The target was the Streptomyces mRNA-degrading endonuclease RelE.

Target sequence: MSQVIWERAAKNALTRYTKDDPAGVDQVLDSVNLLPRDPRPSGALDCGGGKYRIHVGRYRVWYTIRQNKPVVIAIDLVGRVR

Starting nanobody, numbered sequentially along the chain: QVQLVESGGGLVQPGGSLRLSCAASGFTVSEYNMTWVRQAPGKGPEWIAVISASGLILRTDSTKGRFTISRDNAKNTLYLQMTSLKPEDTALYYCAKLLSGGRSKYYRGPGTQVTVSS

Computed backbone of the complex, before any changes:
């Protein structure tokens, strides 16, 4: 019912990052898995239009809350700071 | 207490297929992000695939989509289906349980040898 959808750009970024930072990607995966139960966690930046950003270690995760019943989270992009 | 035991390796001809198994005990496989890693002689470890607790699958580009990770939660077992095997796939293959929270600690099994040769 509630679900996370990974956009192609976000999957591709995770694949690249896993090659040299599997522990950091593990953190991203764990944090994203919690979003359906807590779509606006403490620290989430509201980017407008149902779009949000969270910070997970050295990663930033942009996502969209596409609907609320059931919750559908789309992971639009993952970026790494340096 | 936590234990991972790989099996299913062996000698296979180029173009062949193998399914590796990773039997887990001491934890529930579906609650963690799980991975397959290989290590060829004289090389460092190379991750192959990840299956997240929620079911997202990531695969390394180097295998060109020939390897597929999966799990059977009823048997608490992780799998790697390998097809179109090539000599460069020769390596020790092991599964690992990744720890959440950003730590580098993980549990791995002893591995199963895959040898691709004529």
């Amino acid at each position: 019912m509630s679900q996370v959808i990974w956009e192609r750009a976000a999957k591709n970024a995770l694949t690249r990052y896993t090659k040299d930072d599997p522990a950091g990607v593990d953190q991203v995966l764990d944090s994203v898995n919690l979003l359906p139960r807590d779509p606006r966690p403490s620290g989430a930046l509201d980017c407008g239009g149902g779009k949000y950003r969270i910070h997970v270690g050295r990663y930033r995760v942009w996502y969209t809350i596409r609907q609320n019943k059931p919750v559908v989270i789309a992971i639009d992009l993952v970026g790494r700071v340096r | 207490q936590v234990q991972l035991v790989e099996s299913g390796g062996g000698l296979v001809q180029p173009g062949g297929s193998l399914r590796l198994s990773c039997a887990a005990s001491g934890f529930t496989v579906s609650e963690y992000n799980m991975t397959w890693v290989r290590q060829a002689p004289g090389k460092g470890p190379e991750w192959i695939a990840v299956i997240s607790a929620s079911g997202l699958i990531l695969r390394t580009d180097s295998t060109k989509g020939r390897f597929t990770i999966s799990r059977d939660n009823a048997k608490n077992t992780l799998y790697l289906q390998m097809t179109s095997l090539k000599p460069e796939d020769t390596a020790l293959y092991y599964c690992a349980k990744l720890l959440s929270g950003g730590r580098s600690k993980y549990y791995r099994g002893p591995g199963t040898q895959v040898t691709v040769s004529s």

All structures and binding effects described here were computed and would need confirmation by experiment.

## Variant 1: N33M/L99S

In the starting binder, the first parent, Asn33 of CDR1 hydrogen-bonded to RelE Asp26 and Asp30 and lay against Leu29, while Leu99 of CDR3 grazed RelE Asp26. Predicted binding of N33M/L99S was on par with that of the parent, which was retained. Met33 contacted RelE Pro22 and Asp26 without hydrogen bonding, and binder Ser52 lost contact with RelE Leu29. A new hydrogen bond from the binder's Gly102 backbone to RelE Gln27 may have compensated.

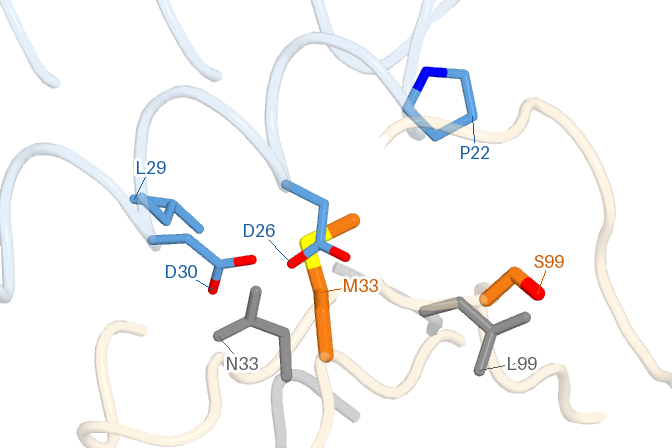
N33M/L99S near RelE Pro22, Asp26, Leu29 and Asp30, with old side chains gray, new ones orange and target residues blue. Only one of the repeated predictions is pictured each time, with dashes for its possible hydrogen bonds; the text counts only contacts that most of the models share.

## Variant 2: L56K

Leu56 of CDR2 rested against RelE Trp6 and Lys11. Changing it to lysine lowered predicted affinity, and the change was dropped. No reliable pose emerged, but a positive charge may have been unwelcome beside the target's Lys11.

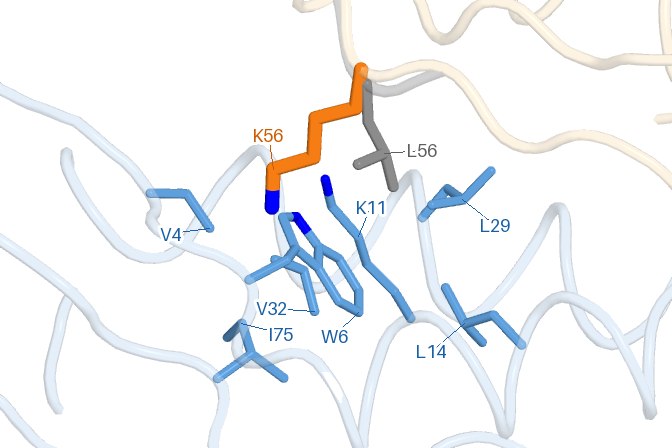
L56K overlaid on the parent's pose, near RelE Trp6, Lys11 and Leu14.

## Variant 3: S54D

Ser54 of CDR2 made only glancing contact with RelE Asn33. With aspartate there, modelled association matched that of the parent, so serine stayed. Asp54 brushed RelE Val4, Trp6 and Asn33, apparently too lightly to matter.

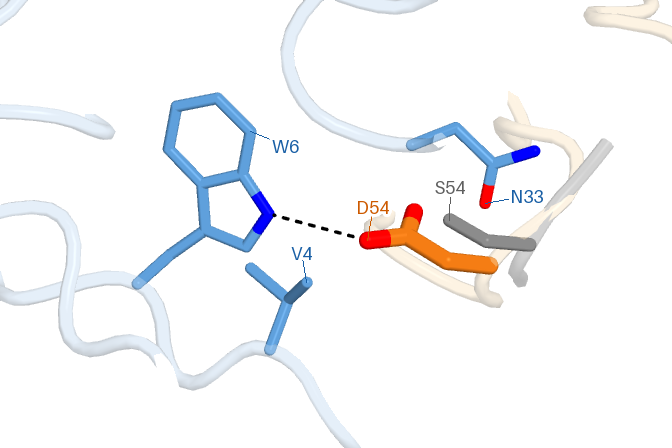
S54D beside RelE Val4, Trp6 and Asn33.

## Variant 4: L56I

Binder Leu56, in contact with RelE Trp6 and Lys11, was exchanged for its isomer isoleucine. This variant showed diminished binding in the prediction and was set aside. It could not be placed with confidence, but the result suggested that side-chain shape mattered as well as hydrophobicity.

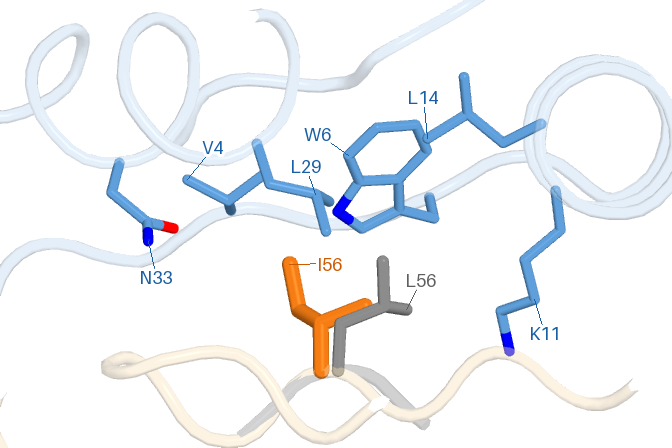
L56I with RelE Trp6, Lys11, Leu14 and Leu29.

## Variant 5: G102S

Gly102 of CDR3 lightly touched RelE Ala23 and Gln27. After G102S, computed binding remained comparable, and the parent was kept. Ser102 formed no lasting target contact, consistent with a peripheral position.

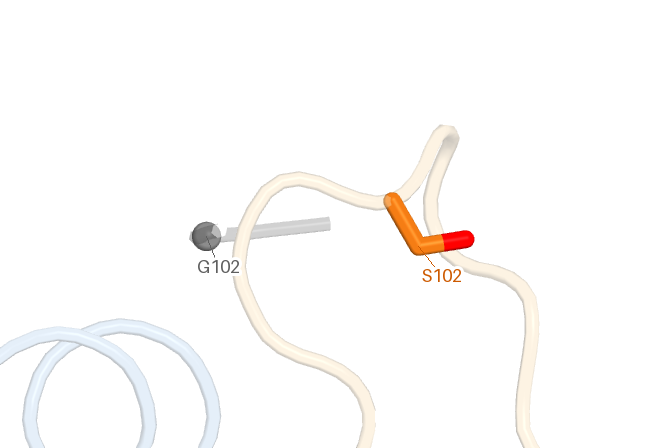
G102S with the parent overlaid on the variant's pose and no target residue close enough to draw.

## Variant 6: L98Y

Leu98 of CDR3 lay against RelE Asp26. Changing it to tyrosine appeared to help predicted binding, and this variant became the parent. Tyr98 kept that contact and also reached RelE Pro22 and Ala23, so the broad ring probably covered more of the helix surface.

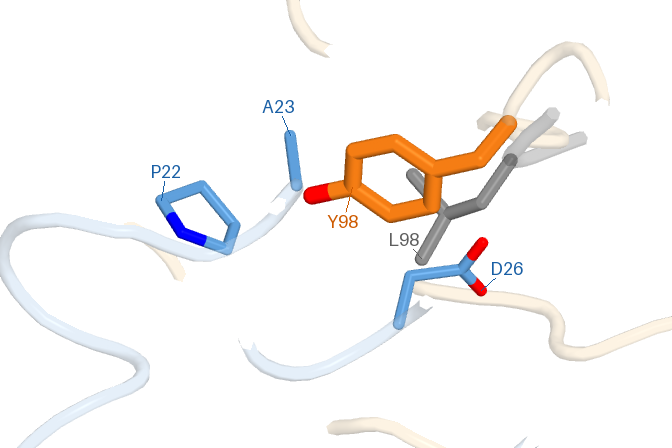
L98Y beside RelE Pro22, Ala23 and Asp26.

## Variant 7: S54Q

Binder Ser54, which scarcely reached RelE Asn33, was changed to glutamine. The variant's predicted binding was stronger than the parent's, and the change was carried forward. Gln54 packed against RelE Asn33 and hydrogen-bonded to its backbone, plausibly spanning a gap that the shorter serine and aspartate could not.

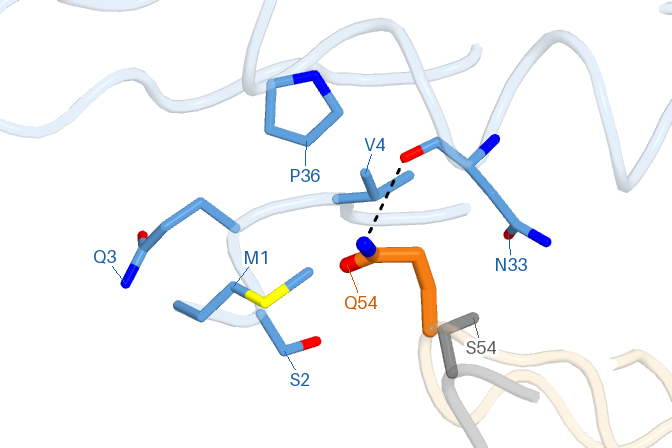
S54Q with RelE Gln3, Val4, Asn33 and Pro36.

## Variant 8: V29F

Val29 of CDR1 had no persistent contact with the target. Substituting phenylalanine left predicted affinity essentially unchanged, and valine was retained. Phe29 did not engage RelE either, which probably explained why its extra bulk had little effect.

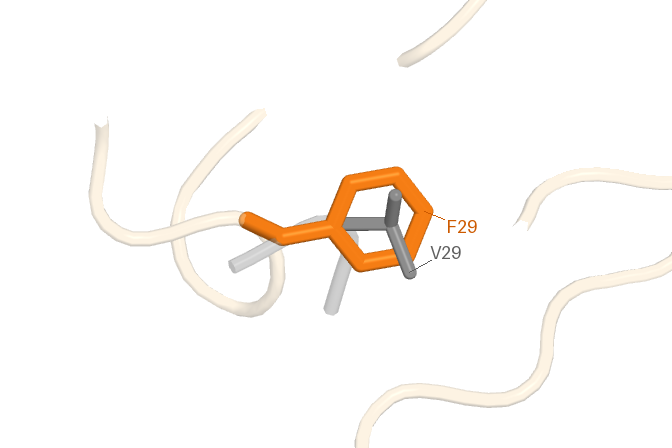
V29F, with no target residue close enough to draw.

## Variant 9: L56V

This change shortened binder Leu56, which touched RelE Trp6 and Lys11. Modelled association was strongly disfavored relative to the parent, and the variant was discarded. Val56 kept RelE Trp6 but lost Lys11, which binder Leu58 now contacted. Valine seemed unable to fill leucine's space and, like isoleucine, branched closer to the backbone.

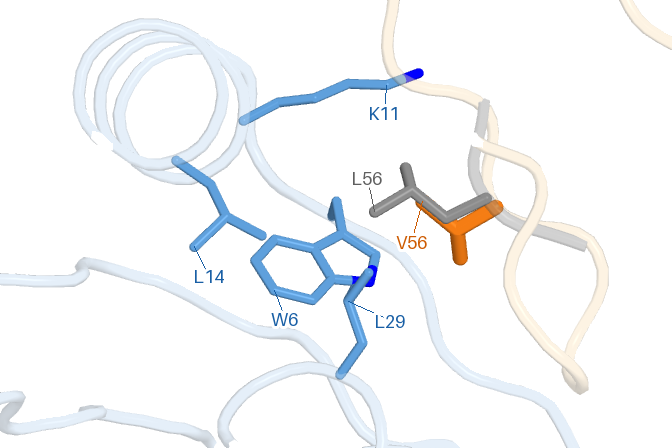
L56V among RelE Trp6, Lys11, Leu14 and Leu29.

## Variant 10: Q54V/L56H

Binder Gln54 hydrogen-bonded to the backbone of RelE Asn33, and binder Leu56 met RelE Trp6 and Lys11. The Q54V/L56H variant showed greatly diminished predicted binding and was not kept. It gave no dependable pose. Valine lacks a hydrogen-bonding side chain and histidine is more polar than leucine, but this comparison could not separate their effects.

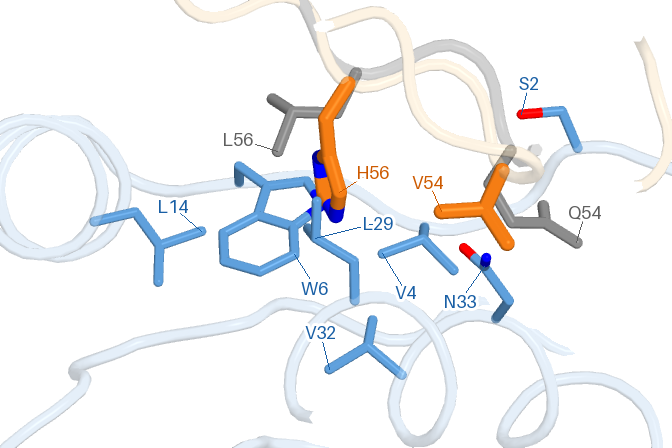
Q54V/L56H overlaid on the parent's pose, near RelE Val4, Trp6 and Asn33.

## Variant 11: Y32K

Tyr32 of CDR1 made no sustained contact with RelE. After Y32K, computed binding improved, and the variant became the parent. Lys32 also lacked a stable partner, so contacts did not explain the gain. Longer-range attraction to the acidic Asp26 and Asp30 of RelE was one possibility.

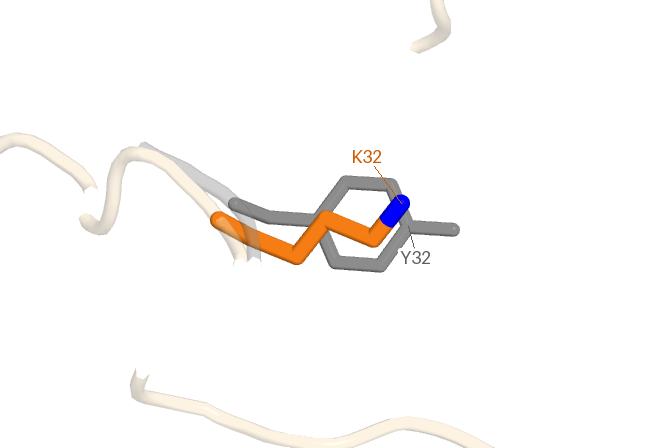
Y32K, with no target residue near enough to be shown.

## Variant 12: L56H

Histidine was introduced alone in place of binder Leu56, the partner of RelE Trp6 and Lys11. The change appeared to hurt predicted binding severely and was rejected. Yet His56 contacted RelE Val4 and Trp6 and hydrogen-bonded to the Val4 backbone, while RelE Lys11 gained contact with binder Leu58 and a hydrogen bond to the binder's Ile57 backbone. These additions presumably could not replace leucine's nonpolar fit.

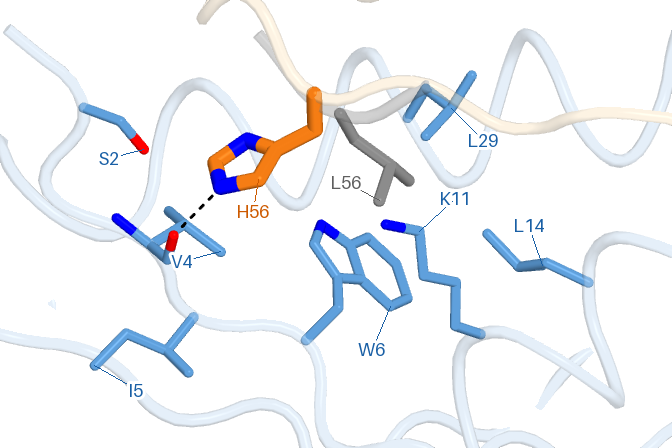
L56H with RelE Val4, Trp6 and Lys11.

## Variant 13: N33R/A53S

In this parent, binder Asn33 hydrogen-bonded to RelE Asp26, Asp30 and Asn33 and touched Leu29, while Ala53 of CDR2 grazed RelE Asn33. Predicted binding of N33R/A53S was far weaker than that of the parent, which stayed. No trustworthy pose was obtained. Arginine may have been too long for the site despite its complementary charge, although A53S could also have contributed.

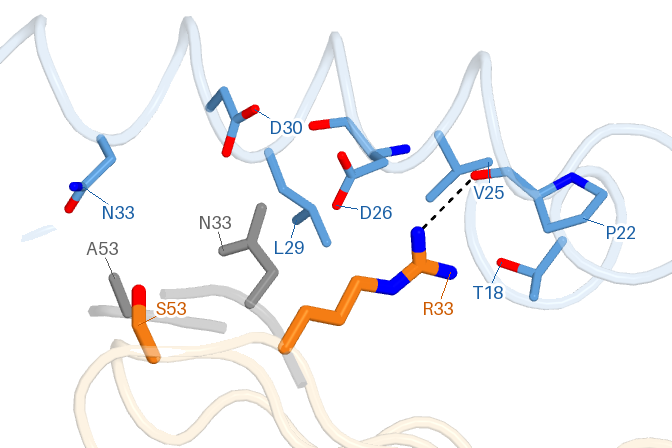
N33R/A53S near RelE Asp26, Leu29, Asp30 and Asn33.

## Variant 14: N33S/L58K

These changes replaced binder Asn33, bonded to RelE Asp26, Asp30 and Asn33, and Leu58 of CDR2, which rested on RelE Leu14. Together they sharply lowered predicted affinity, and neither was kept. The pose was uncertain, but lost hydrogen bonds, a charge against a nonpolar surface, or both could have been responsible.

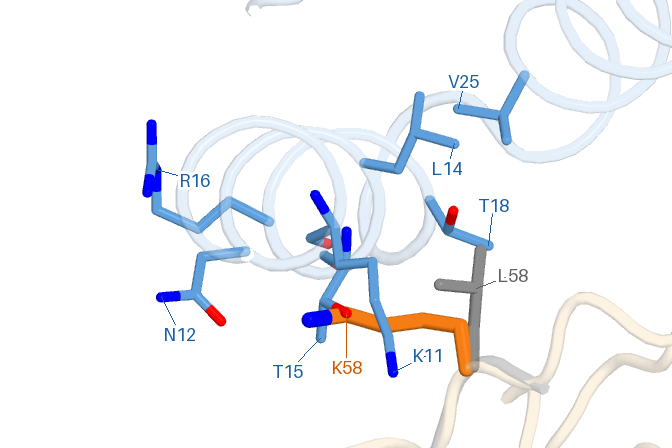
L58K overlaid on the parent's pose, near RelE Lys11, Leu14 and Thr15.

## Variant 15: L56V/Y98E

Binder Leu56 contacted RelE Trp6 and Lys11, and binder Tyr98 covered RelE Pro22, Ala23 and Asp26. With L56V/Y98E, modelled association was heavily disfavored, and the parent stood. The complex could not be modelled reliably. Glutamate might have repelled RelE Asp26, but L56V had already caused a large predicted loss alone.

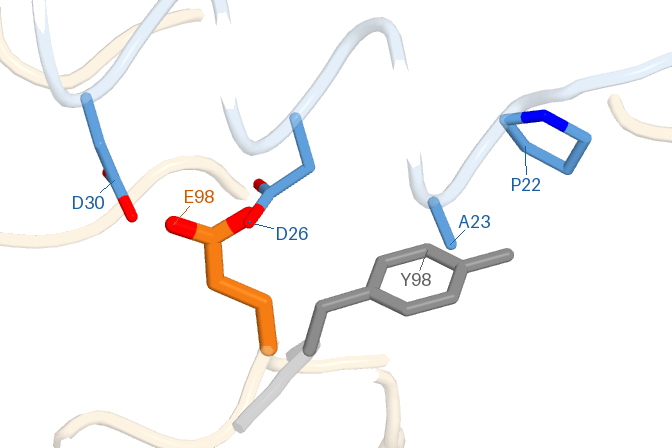
Y98E overlaid on the parent's pose, near RelE Pro22, Ala23, Asp26 and Asp30.

## Variant 16: L58F

Binder Leu58, lying against RelE Leu14, was enlarged to phenylalanine. Computed binding remained comparable, and leucine was kept. Phe58 reached RelE Lys11, Leu14 and Leu29, and the binder's Ile57 backbone hydrogen-bonded to RelE Lys11. The site apparently accommodated a larger hydrophobic group without benefiting from it.

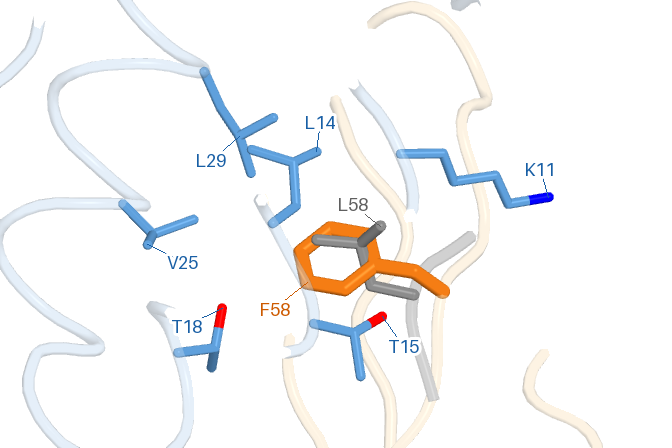
L58F among RelE Lys11, Leu14 and Leu29.

## Variant 17: N33I/S52D

Binder Asn33 and Ser52 of CDR2 both touched RelE Leu29, the former also bonding to RelE Asp26, Asp30 and Asn33. N33I/S52D appeared to damage predicted binding badly and was discarded. No pose was well defined. Isoleucine's side chain cannot form those bonds, and aspartate may have been costly beside a leucine, but neither effect was isolated.

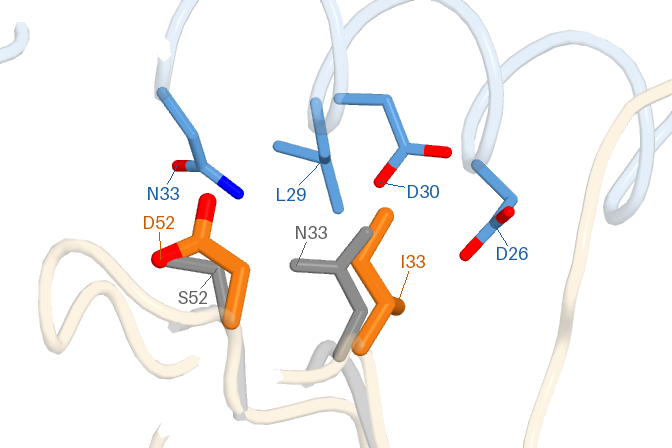
N33I/S52D overlaid on the parent's pose, near RelE Asp26, Leu29, Asp30 and Asn33.

## Variant 18: Y98M

Binder Tyr98, which lay across RelE Pro22, Ala23 and Asp26, was changed to methionine. The variant showed diminished predicted binding, so tyrosine remained. Met98 touched the same residues, suggesting that a flat, rigid ring suited this surface better than a flexible chain.

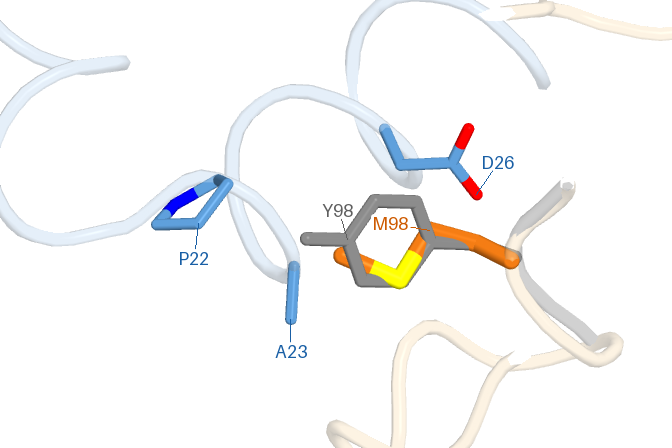
Y98M beside RelE Pro22, Ala23 and Asp26.

## Variant 19: Q54M/S104G

In the parent's model, binder Gln54 lay against RelE Val4 and Asn33, and Ser104 of CDR3 skimmed RelE Ala23. Predicted binding of Q54M/S104G was stronger than the parent's, and both changes were adopted. Met54 packed against RelE Asn33, while Gly104 still only brushed RelE Ala23. The contacts did not explain the gain, and neither change could be credited alone.

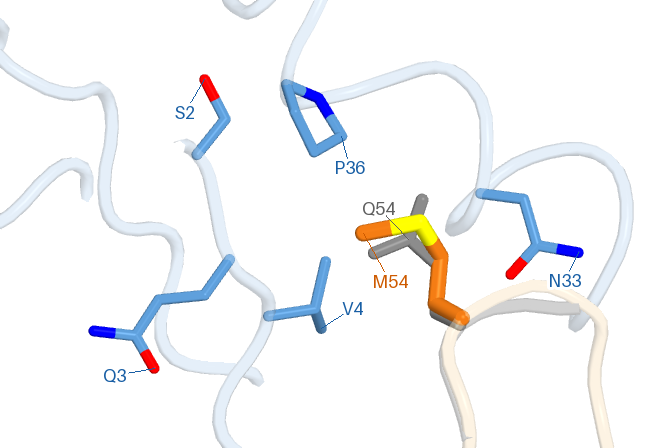
Q54M with RelE Val4, Asn33 and Pro36.

## What the predictions favored

The best design carried Y32K/S54M/L98Y/S104G. Its interface was modelled with confidence, and it was predicted to bind far better than the starting nanobody.

Final sequence: QVQLVESGGGLVQPGGSLRLSCAASGFTVSEKNMTWVRQAPGKGPEWIAVISAMGLILRTDSTKGRFTISRDNAKNTLYLQMTSLKPEDTALYYCAKYLSGGRGKYYRGPGTQVTVSS

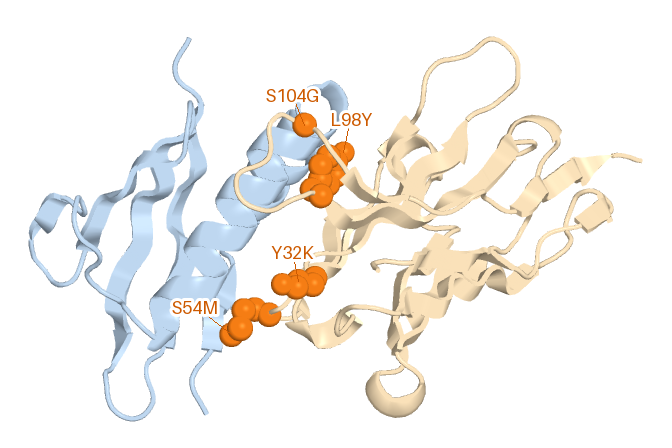
The final complex, with RelE pale blue, the binder pale orange and side chains differing from the start as orange spheres.

The predicted interface rested on binder Asn33, hydrogen-bonded to RelE Asp26, Asp30 and Asn33, and on packing by binder positions 47, 52, 54, 56, 58 and 98. Framework Trp47, against RelE Thr15 and Thr18, was never varied.

The clearest preference was for leucine at binder position 56, against RelE Trp6 and Lys11, where lysine, isoleucine, valine and histidine all fared worse. The predictions also favored tyrosine's aromatic ring at binder position 98, over RelE Pro22, Ala23 and Asp26. At binder position 54, they favored a long, uncharged side chain reaching RelE Asn33, either glutamine or, together with S104G, methionine. Binder position 58 accepted leucine or phenylalanine against RelE Leu14, and binder Lys32 helped without a stable contact.

Less certainly, because the evidence came from paired changes, the predictions argued against lysine at binder position 58, acidic residues at 52 or 98, and arginine, serine or isoleucine at 33, although methionine there was tolerated alongside L99S. Added contacts alone did not ensure stronger predicted binding, which appeared to depend more on each side chain's shape and polarity.